Biochemist: This site mixes greasy and aromatic side chains with charged ones across helices, strands and loops, so a binder has to cover nonpolar surface without stranding a charge away from water. Our target is a polysaccharide pyruvyl transferase family protein from Streptococcus.

Its sequence is: MTKYALFTYSTGNIGDDIQSLAARRFLPQVDYMVNRDYMNDFHPDTDEEIKLIMNGWYSHHPENFPPYIPQLTPLLLSMYIDEKSKESFSRPESRDFLTAYGPVGGRSYDAVQFMDDLSGGDSYFSGCLTLTLQPEPNIPKKDFILAIDLPNDVFLKLEENSDLPILRMGADVCHRYMKPSQRLKVAQYFLYLYQSARLVVTTRLHATLPCLRDSRS

The starting minibinder, 67 residues long, is: DDDDDDDEEEEEEEDAEFFLQFFFILVSKGGRSKASLEIQLEIFEDWMEKNMGDFVFDSLSSLDELR

In silico complex, binder last:
């Protein structure tokens, strides 16, 4: 019987876990949690096929890509690699993996071009998986602005130009000792905040949620 | 409160304690106005009630001190 895995993380940024919430919506259940940046530490207790949506930013440990898990059937979408990690990610092992399990979905047009070079032209623009998140019904809007990871000069301009209270927060809220389930619940809380706010303002560095602030109530 | 040998109940209490501590840390780094704090507390209380429904926090009075 097919098993399903979901990414978890050791990073501090809750935006990673929000991507996993989006992926979870497409799974019938979650049988395993697999650390995105340390996939080869995963030793499943089954010989059955394990399906994994491999949506991610692999720039934290590009040397640990690809996974060598025989049971794994990846769905390659919403992938991104920053410029400094491209050389490490371009190793023959990564190319073989991307060719074998294509087509490869990129998060941005830059990512698609890079993945195309690696996969032999079998890449496409998939966008960010968080775009598939649906707003929960019955979350009341409150009159405040949610400001996440804004530089001080941007925040001060926002303050000068707003009559609403501003809740200023950072997205780097996870500790390495948090359980995967705790991380997912924190991510759910952030989504609740995003839906409660009249306006969400964030930098491009946290691109996982910019589409949600363009949603109309 | 003592365990009654129910793993689900013990895990639920650990999560509630985690989220309360998490919220205190989050507030300590967040906005400084009374209005933004009151909104943050309302949203957190609503979220906790929906997601941790069986656990009532006596430490809500400690959160009131932030107001």
């Amino acid at each position: 019987m097919t098993k399903y895995a979901l990414f978890t993380y050791s990073t501090g940024n809750i935006g990673d876990d929000i991507q996993s919430l989006a992926a979870r919506r497409f799974l019938p259940q979650v049988d395993y949690m697999v650390n995105r940046d340390y996939m080869n530490d995963f030793h499943p207790d089954t010989d059955e096929e394990i399906k994994l949506i491999m949506n991610g930013w692999y720039s934290h440990h590009p040397e640990n890509f690809p996974p060598y898990i025989p049971q794994l059937t990846p769905l390659l979408l919403s992938m991104y690699i920053d410029e400094k990690s491209k050389e490490s990610f371009s190793r023959p092992e990564s190319r073989d993996f991307l060719t074998a399990y294509g087509p490869v979905g990129g998060r941005s047009y830059d990512a698609v071009q890079f993945m195309d070079d690696l996969s032999g032209g079998d890449s496409y623009f998939s966008g960010c998986l968080t775009l598939t998140l649906q707003p929960e019904p019955n979350i009341p809007k409150k009159d405040f602005i949610l400001a996440i990871d804004l530089p001080n000069d941007v925040f001060l301009k926002l303050e000068e130009n707003s009559d609403l209270p501003i809740l200023r927060m950072g997205a780097d809220v996870c500790h390495r000792y948090m359980k995967p389930s705790q991380r997912l619940k924190v991510a759910q809380y952030f989504l609740y905040l995003y839906q409660s706010a009249r306006l969400v303002v964030t930098t491009r560095l946290h691109a996982t949620l910019p589409c949600l602030r363009d949603s109309r109530s | 409160d003592d365990d009654d040998d129910d793993d689900e109940e013990e895990e639920e209490e650990e999560d509630a304690e985690f989220f309360l501590q998490f919220f205190f840390i989050l507030v300590s780094k967040g906005g400084r106005s009374k209005a933004s704090l009151e909104i943050q507390l309302e949203i957190f209380e609503d979220w906790m009630e929906k997601n941790m429904g069986d656990f009532v926090f006596d430490s809500l009075s400690s959160l009131d001190e932030l107001r």

Structural biologist: Every structure and binding effect here comes from calculation, not experiment. Each trial is compared with the best design so far, the incumbent. The starting design has no reliable pose on the target.

Biochemist: Then there are no old contacts to consult. In the model, does Phe18Ile/Lys29Met, in the binder's first helix, tighten or loosen the complex?

Structural biologist: It loosens the predicted complex. The variant has no dependable pose either, so contacts cannot explain why.

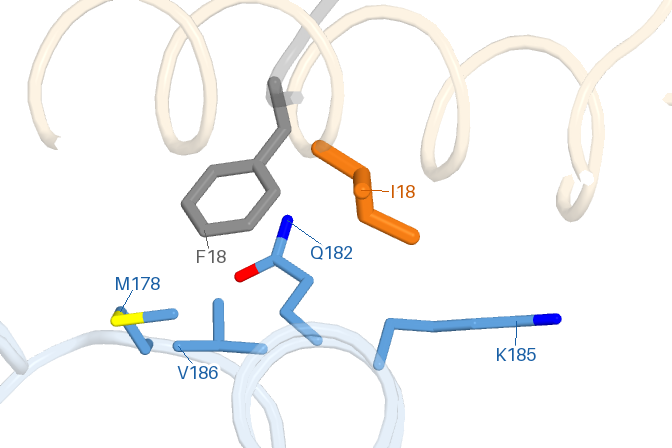
Phe18Ile beside target Met178, Gln182, Lys185 and Val186, with the old side chain gray, the new one orange and target residues blue. Throughout, dashed lines are the polar contacts of just the one model drawn; the text counts only contacts that most of the models share.

Biochemist: If we make Phe23Val, shrinking another unplaced ring in that helix, do we lose predicted affinity?

Structural biologist: Yes, it falls, and the binder remains unplaced. Valine is a poorer helix former, though that explanation is only a guess.

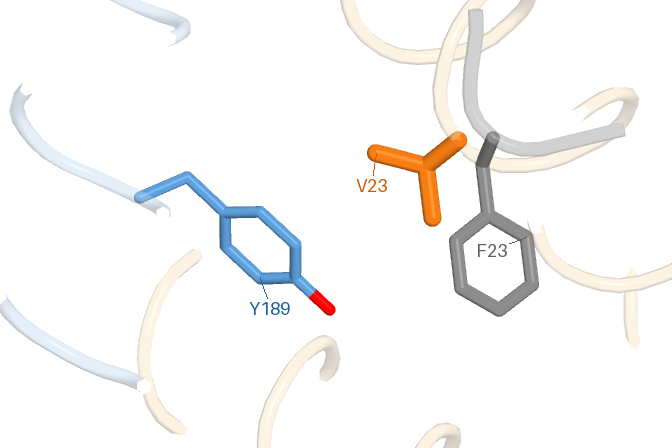
Phe23Val with target Tyr189.

Biochemist: Say we keep the ring and add a hydroxyl, with Phe23Tyr. Gain, loss, or no real change in modelled binding?

Structural biologist: Loss, again without a reliable pose. Neither a smaller side chain nor a more polar ring improves on phenylalanine, so the starting design stays.

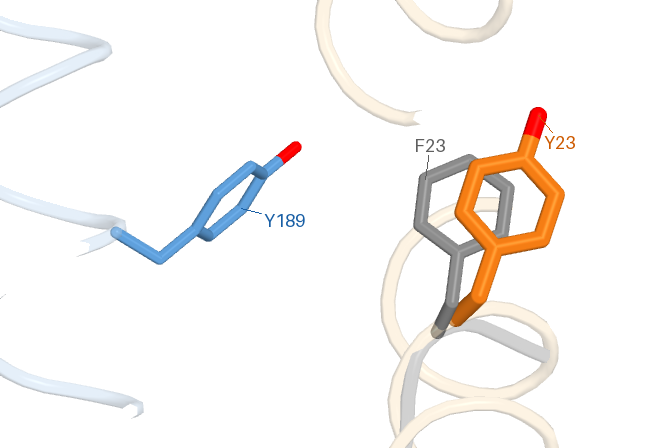
Phe23Tyr with target Tyr189.

Biochemist: Binder Phe19, in the same helix, has no assignable partner yet. Does Phe19Leu push predicted affinity up or down?

Structural biologist: Up, and this becomes the incumbent. The binder now takes a definite pose, with Leu19 against target Lys185. Leucine may fit along the hydrocarbon stem of that lysine more easily than a rigid ring does.

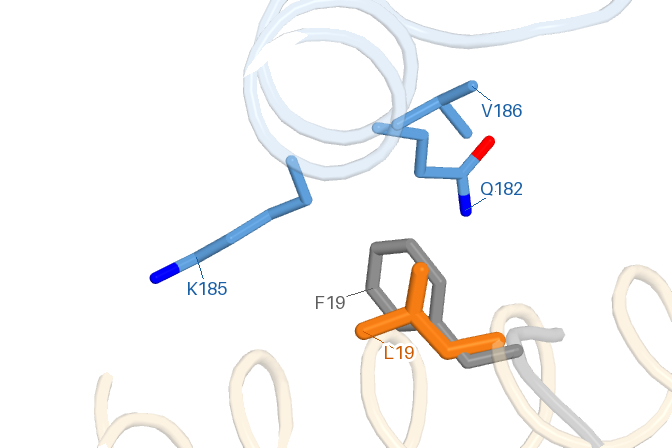
Phe19Leu with target Gln182, Lys185 and Val186.

Biochemist: In that pose, Ile43 in the binder's second helix nestles among target Lys142, Phe144, Tyr192, Leu193 and Ser196. How does Ile43Gln alter the modelled interaction?

Structural biologist: It is greatly diminished, and the pose is no longer reliable. I infer that this largely nonpolar pocket cannot repay an amide for the water it gives up.

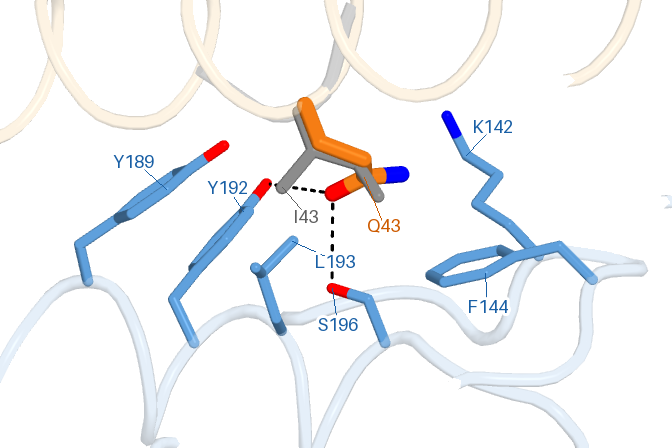
Ile43Gln amid target Lys142, Phe144, Tyr192, Leu193 and Ser196.

Biochemist: Binder Glu14 forms a salt bridge with target Lys179, while binder Phe23 just grazes target Tyr189. Would Glu14Gln/Phe23Tyr leave predicted binding unaffected?

Structural biologist: No, it drops sharply, and the placement becomes uncertain. Neutralizing the glutamate removes a charge pair, but Phe23Tyr already fared worse alone, so either swap could contribute.

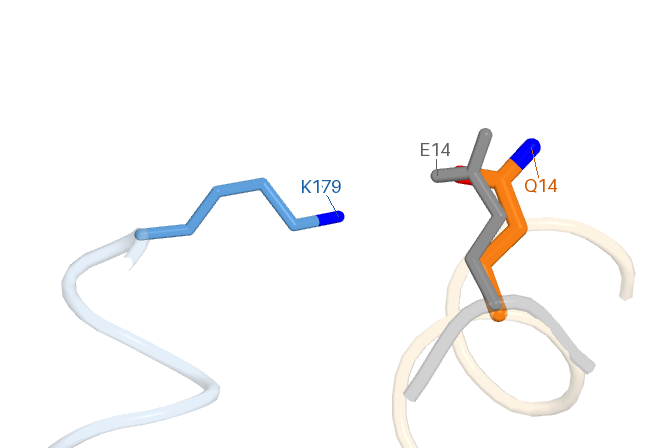
Glu14Gln with target Lys179.

Biochemist: Binder Glu11 brushes target Lys179 and Ser181, and binder Phe22 rests on target Val173, Met178, Val186 and Phe190. Does Glu11Asn/Phe22Ile tighten or loosen the modelled complex?

Structural biologist: It loosens it greatly, leaving no trustworthy pose. I suspect isoleucine cannot fill the hydrophobic patch that the ring covers, although the swaps are not separated.

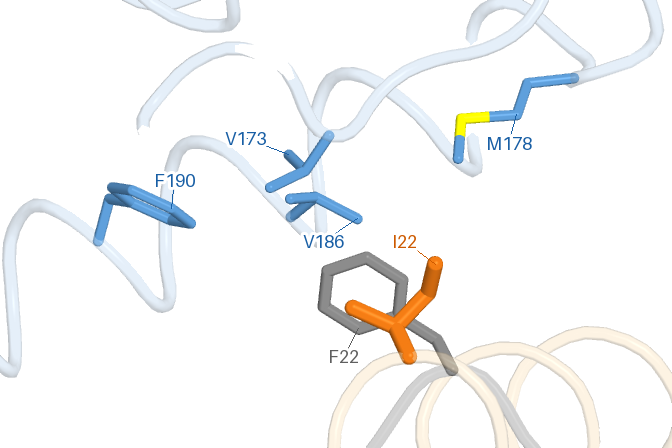
Phe22Ile with target Val173, Met178, Val186 and Phe190.

Biochemist: In the second helix, binder Ile39 lies on target Phe144 and Pro165, and binder Phe44 on target Tyr189. If we make Ile39Lys/Phe44Leu, do we lose predicted affinity?

Structural biologist: Yes, a great deal, along with any clear pose. One swap brings a charge to a greasy surface and the other removes an aromatic pairing. Either could be costly.

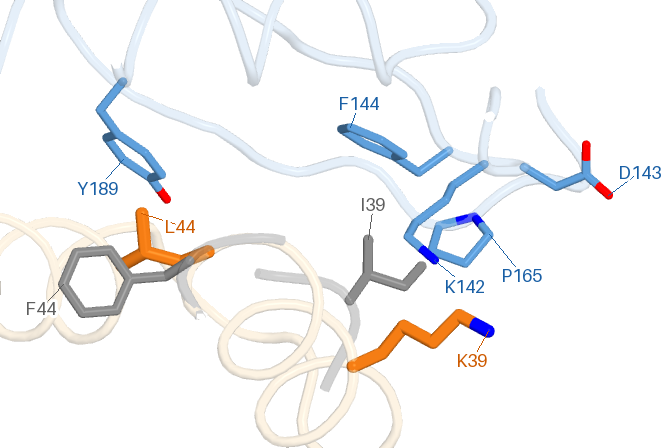
Ile39Lys/Phe44Leu, laid onto the earlier design's pose, with target Lys142, Phe144, Pro165 and Tyr189.

Biochemist: Binder Leu26 touches target Met169, and binder Glu42 forms a salt bridge with target Lys142. Say we introduce Leu26Pro/Glu42Lys. Gain, loss, or no real change in the model?

Structural biologist: A large loss, with no settled pose. Proline lacks the backbone NH that the first helix needs, and the new lysine would face another positive charge. Both are plausible causes.

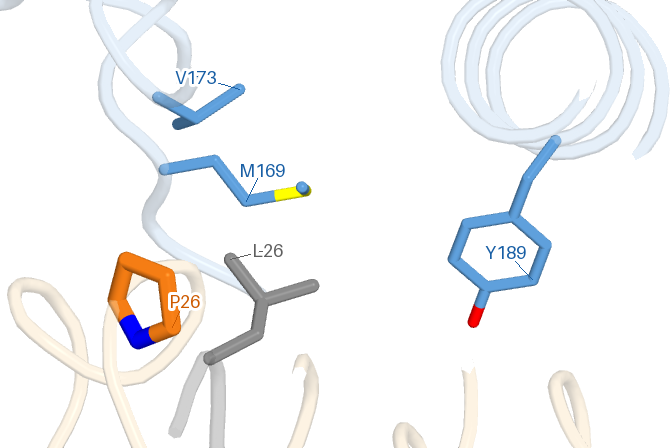
Leu26Pro with target Met169, Val173 and Tyr189.

Biochemist: Take that same Glu42, paired with target Lys142, and binder Lys50, which hydrogen-bonds to target Tyr192. Which way does Glu42Asn/Lys50Arg push predicted affinity?

Structural biologist: Down, though a pose survives. Arg50 keeps the hydrogen bond, leans on Tyr192 and also bonds to the backbone of target Asn138. But Asn42 finds no steady partner, binder Ala35 leaves target Pro165, and binder Ile43 leaves target Ser196. The lost salt bridge may outweigh what arginine adds.

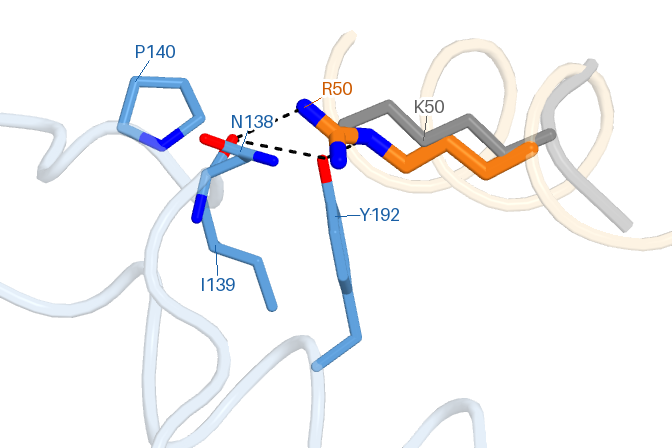
Lys50Arg with target Asn138, Ile139, Pro140 and Tyr192.

Biochemist: Binder Leu26 still sits on target Met169, and binder Asp46 hydrogen-bonds to target Tyr192. How does Leu26Phe/Asp46Glu alter the computed interaction?

Structural biologist: It is enhanced, and both swaps enter the incumbent. Phe26 reaches beyond Met169 to target Phe190 and Leu193. Glu46 keeps the hydrogen bond, lies against Tyr192 and adds a salt bridge to target Lys142, while binder Lys50 gives up its bond to Tyr192. Longer reach with similar chemistry seems useful, though I cannot divide the credit.

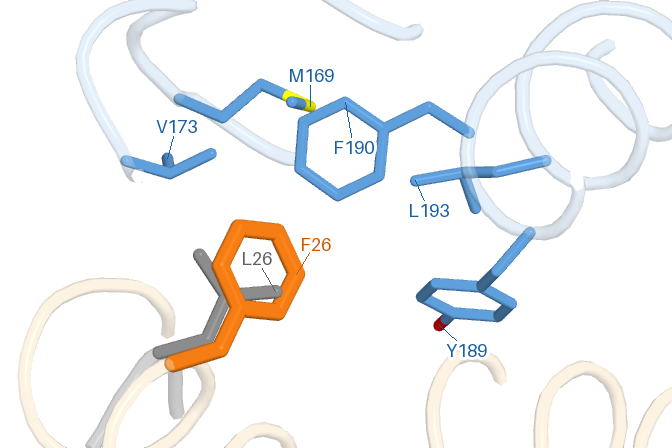
Leu26Phe with target Met169, Val173, Tyr189, Phe190 and Leu193.

Biochemist: Binder Phe18 covers target Met178, Gln182 and Val186, and the new Phe26 covers target Met169, Phe190 and Leu193. Is it true that Phe18Leu/Phe26Met leaves predicted binding unaffected?

Structural biologist: No, it falls steeply and the pose becomes unreliable. Both replacements are hydrophobic, which suggests that greasiness is not enough. At least one of these positions may need a ring's breadth and rigidity.

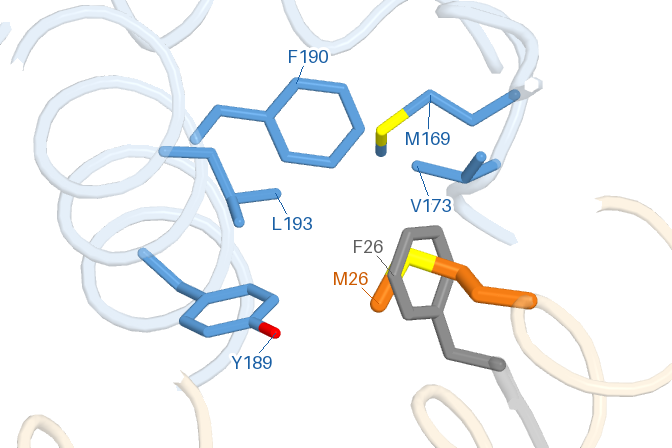
Phe26Met with target Met169, Val173, Tyr189, Phe190 and Leu193.

Biochemist: Gly30, in the binder's first helix, scarcely reaches target Arg168, and Met52, in the second, rests on target Lys185. Does Gly30Gln/Met52Tyr tighten or loosen the modelled complex?

Structural biologist: It tightens it, and both are carried forward. Gln30 only skims target Leu167, Arg168 and Met169, and Tyr52 only skims Lys185. Binder Asp15 gains a salt bridge to Lys185, while binder Trp47 loses contact with that lysine and binder Glu14 loses its bridge to target Lys179. These contacts do not clearly explain the gain. Replacing glycine may steady the helix.

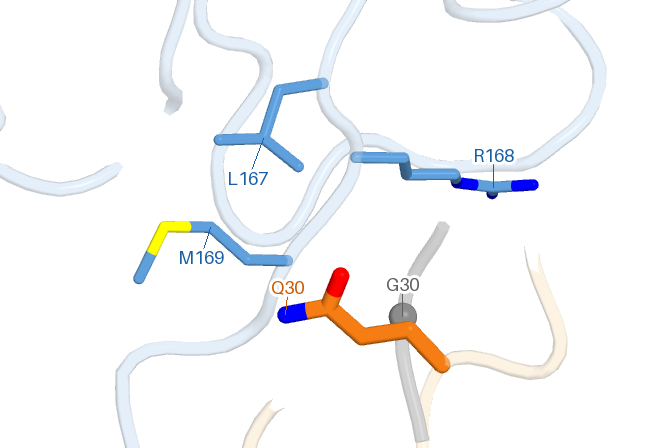
Gly30Gln with target Leu167, Arg168 and Met169.

Biochemist: Arg32, in the binder's loop, has no lasting contact, whereas binder Trp47 lies across target Gln188, Tyr189 and Tyr192. If we make Arg32Met/Trp47Phe, do we lose predicted affinity?

Structural biologist: No, we gain it, and this is the new incumbent. Phe47 keeps the same partners, and Met32 lightly touches target Leu167, Arg168 and Met169. Binder Phe18 and Gln21 now meet target Tyr177, and binder Leu19 meets target Val186, while binder Phe23 leaves Tyr189. The smaller ring may let the binder settle differently, or it may help to remove a positive charge near Arg168.

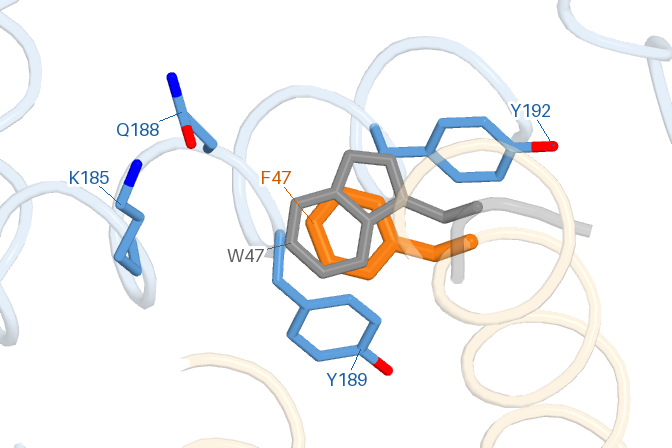
Trp47Phe with target Lys185, Gln188, Tyr189 and Tyr192.

Biochemist: Binder Phe44 still contacts target Tyr189, and binder Lys50 now hydrogen-bonds to the backbone of target Pro137. With Phe44Leu/Lys50His, is there gain, loss, or no real change in predicted binding?

Structural biologist: A heavy loss, with no dependable pose. Histidine may be too short to reach that backbone. Phe44Leu has now appeared in two badly weakened variants, which makes it suspect, but never alone.

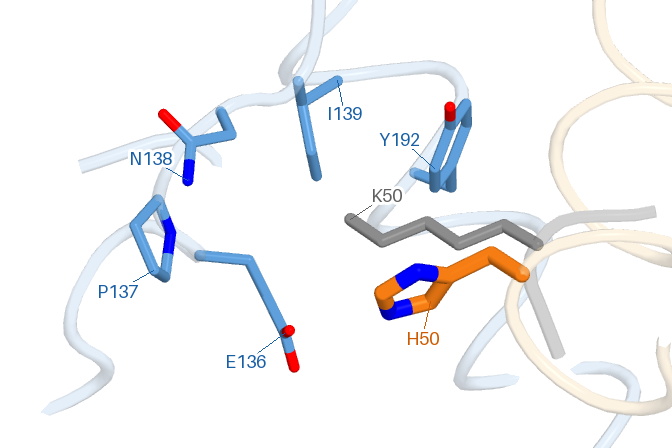
Lys50His with target Glu136, Pro137, Asn138, Ile139 and Tyr192.

Biochemist: Binder Glu46 pairs with target Lys142 and leans on target Tyr192. In your view, does Glu46Tyr push computed affinity up or down?

Structural biologist: Far down, despite new contacts. Tyr46 lies against target Ile139, Pro140 and Tyr192 and hydrogen-bonds to the backbone of target Asn138, but the salt bridge is gone. Binder Glu14, Asp15 and Phe23 pick up contacts with target Lys179, Ser181 and Tyr189 respectively, while binder Phe18, Gln21 and Ile25 all leave target Tyr177. I infer that this position favors an acid, and that the ring shifts the whole binder.

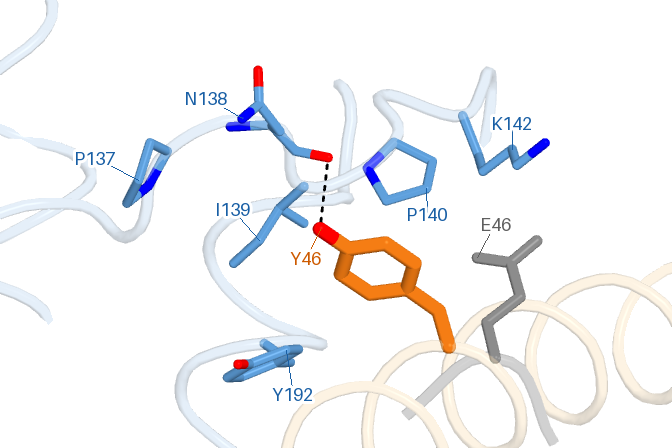
Glu46Tyr with target Asn138, Ile139, Pro140, Lys142 and Tyr192.

Biochemist: In the incumbent, Gln30 rests on target Met169 and hydrogen-bonds to the backbone of target Gly170, while Met32 grazes target Leu167, Arg168 and Met169. How does Gln30Ser/Met32Trp alter the predicted interaction?

Structural biologist: It is diminished, so the incumbent stays. Trp32 contacts Leu167 and bonds to the backbone of Arg168, but Ser30 only brushes Arg168. Binder Phe18, Gln21 and Ile25 again leave target Tyr177. Serine may lack the reach, or tryptophan may displace the first helix.

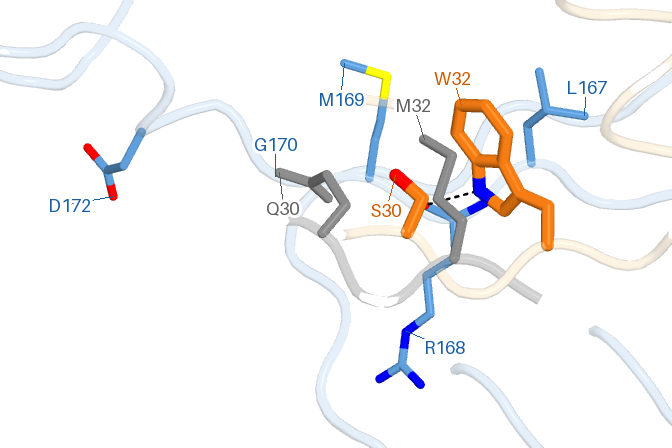
Gln30Ser/Met32Trp with target Leu167, Arg168, Met169, Gly170 and Asp172.

Biochemist: Which design is best overall?

Structural biologist: The one carrying Phe19Leu/Leu26Phe/Gly30Gln/Arg32Met/Asp46Glu/Trp47Phe/Met52Tyr. It is predicted to bind far better than the start, with a confidently modelled interface.

Its sequence is: DDDDDDDEEEEEEEDAEFLLQFFFIFVSKQGMSKASLEIQLEIFEEFMEKNYGDFVFDSLSSLDELR

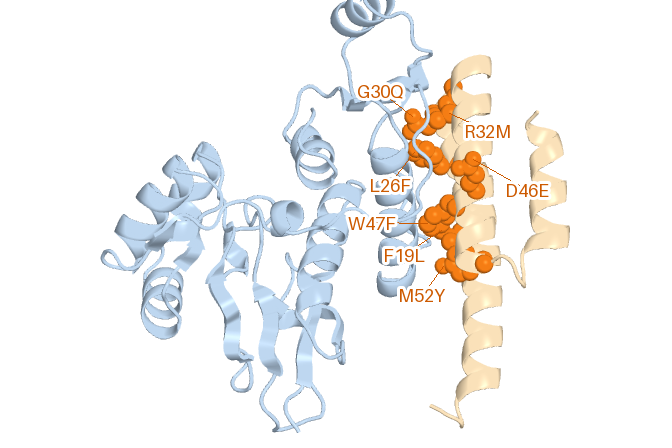
The final complex, with the target pale blue, the binder pale orange and the side chains that differ from the start as orange spheres.

Biochemist: So what does this target want from a binder?

Structural biologist: The predictions favor two helices presenting a hydrophobic face with polar contacts at its rim. On the binder's first helix, Phe18, Phe22 and Phe26 cover the target surface formed by Met169, Val173, Tyr177, Met178, Val186 and Phe190, while position 19 favors leucine over a ring. On the second, Ile39 and Ile43 supply nonpolar side chains around target Phe144, and Phe44 and Phe47 meet target Tyr189.

At the rim, the models favor acids at binder positions 42 and 46 facing target Lys142, with binder Asp15 pairing with target Lys185. The long polar side chains of binder Gln30 and Lys50 reach the target's backbone.

The predictions argue against an amide at 43 or a tyrosine at 46, each seen in isolation. Less certainly, because the swaps come in pairs, they argue against trimming the interface phenylalanines, putting a positive charge at 39 or 42, or placing proline within the first helix. New local contacts do not guarantee better predicted binding, especially when a salt bridge or the packing on target Tyr177 is lost along the way.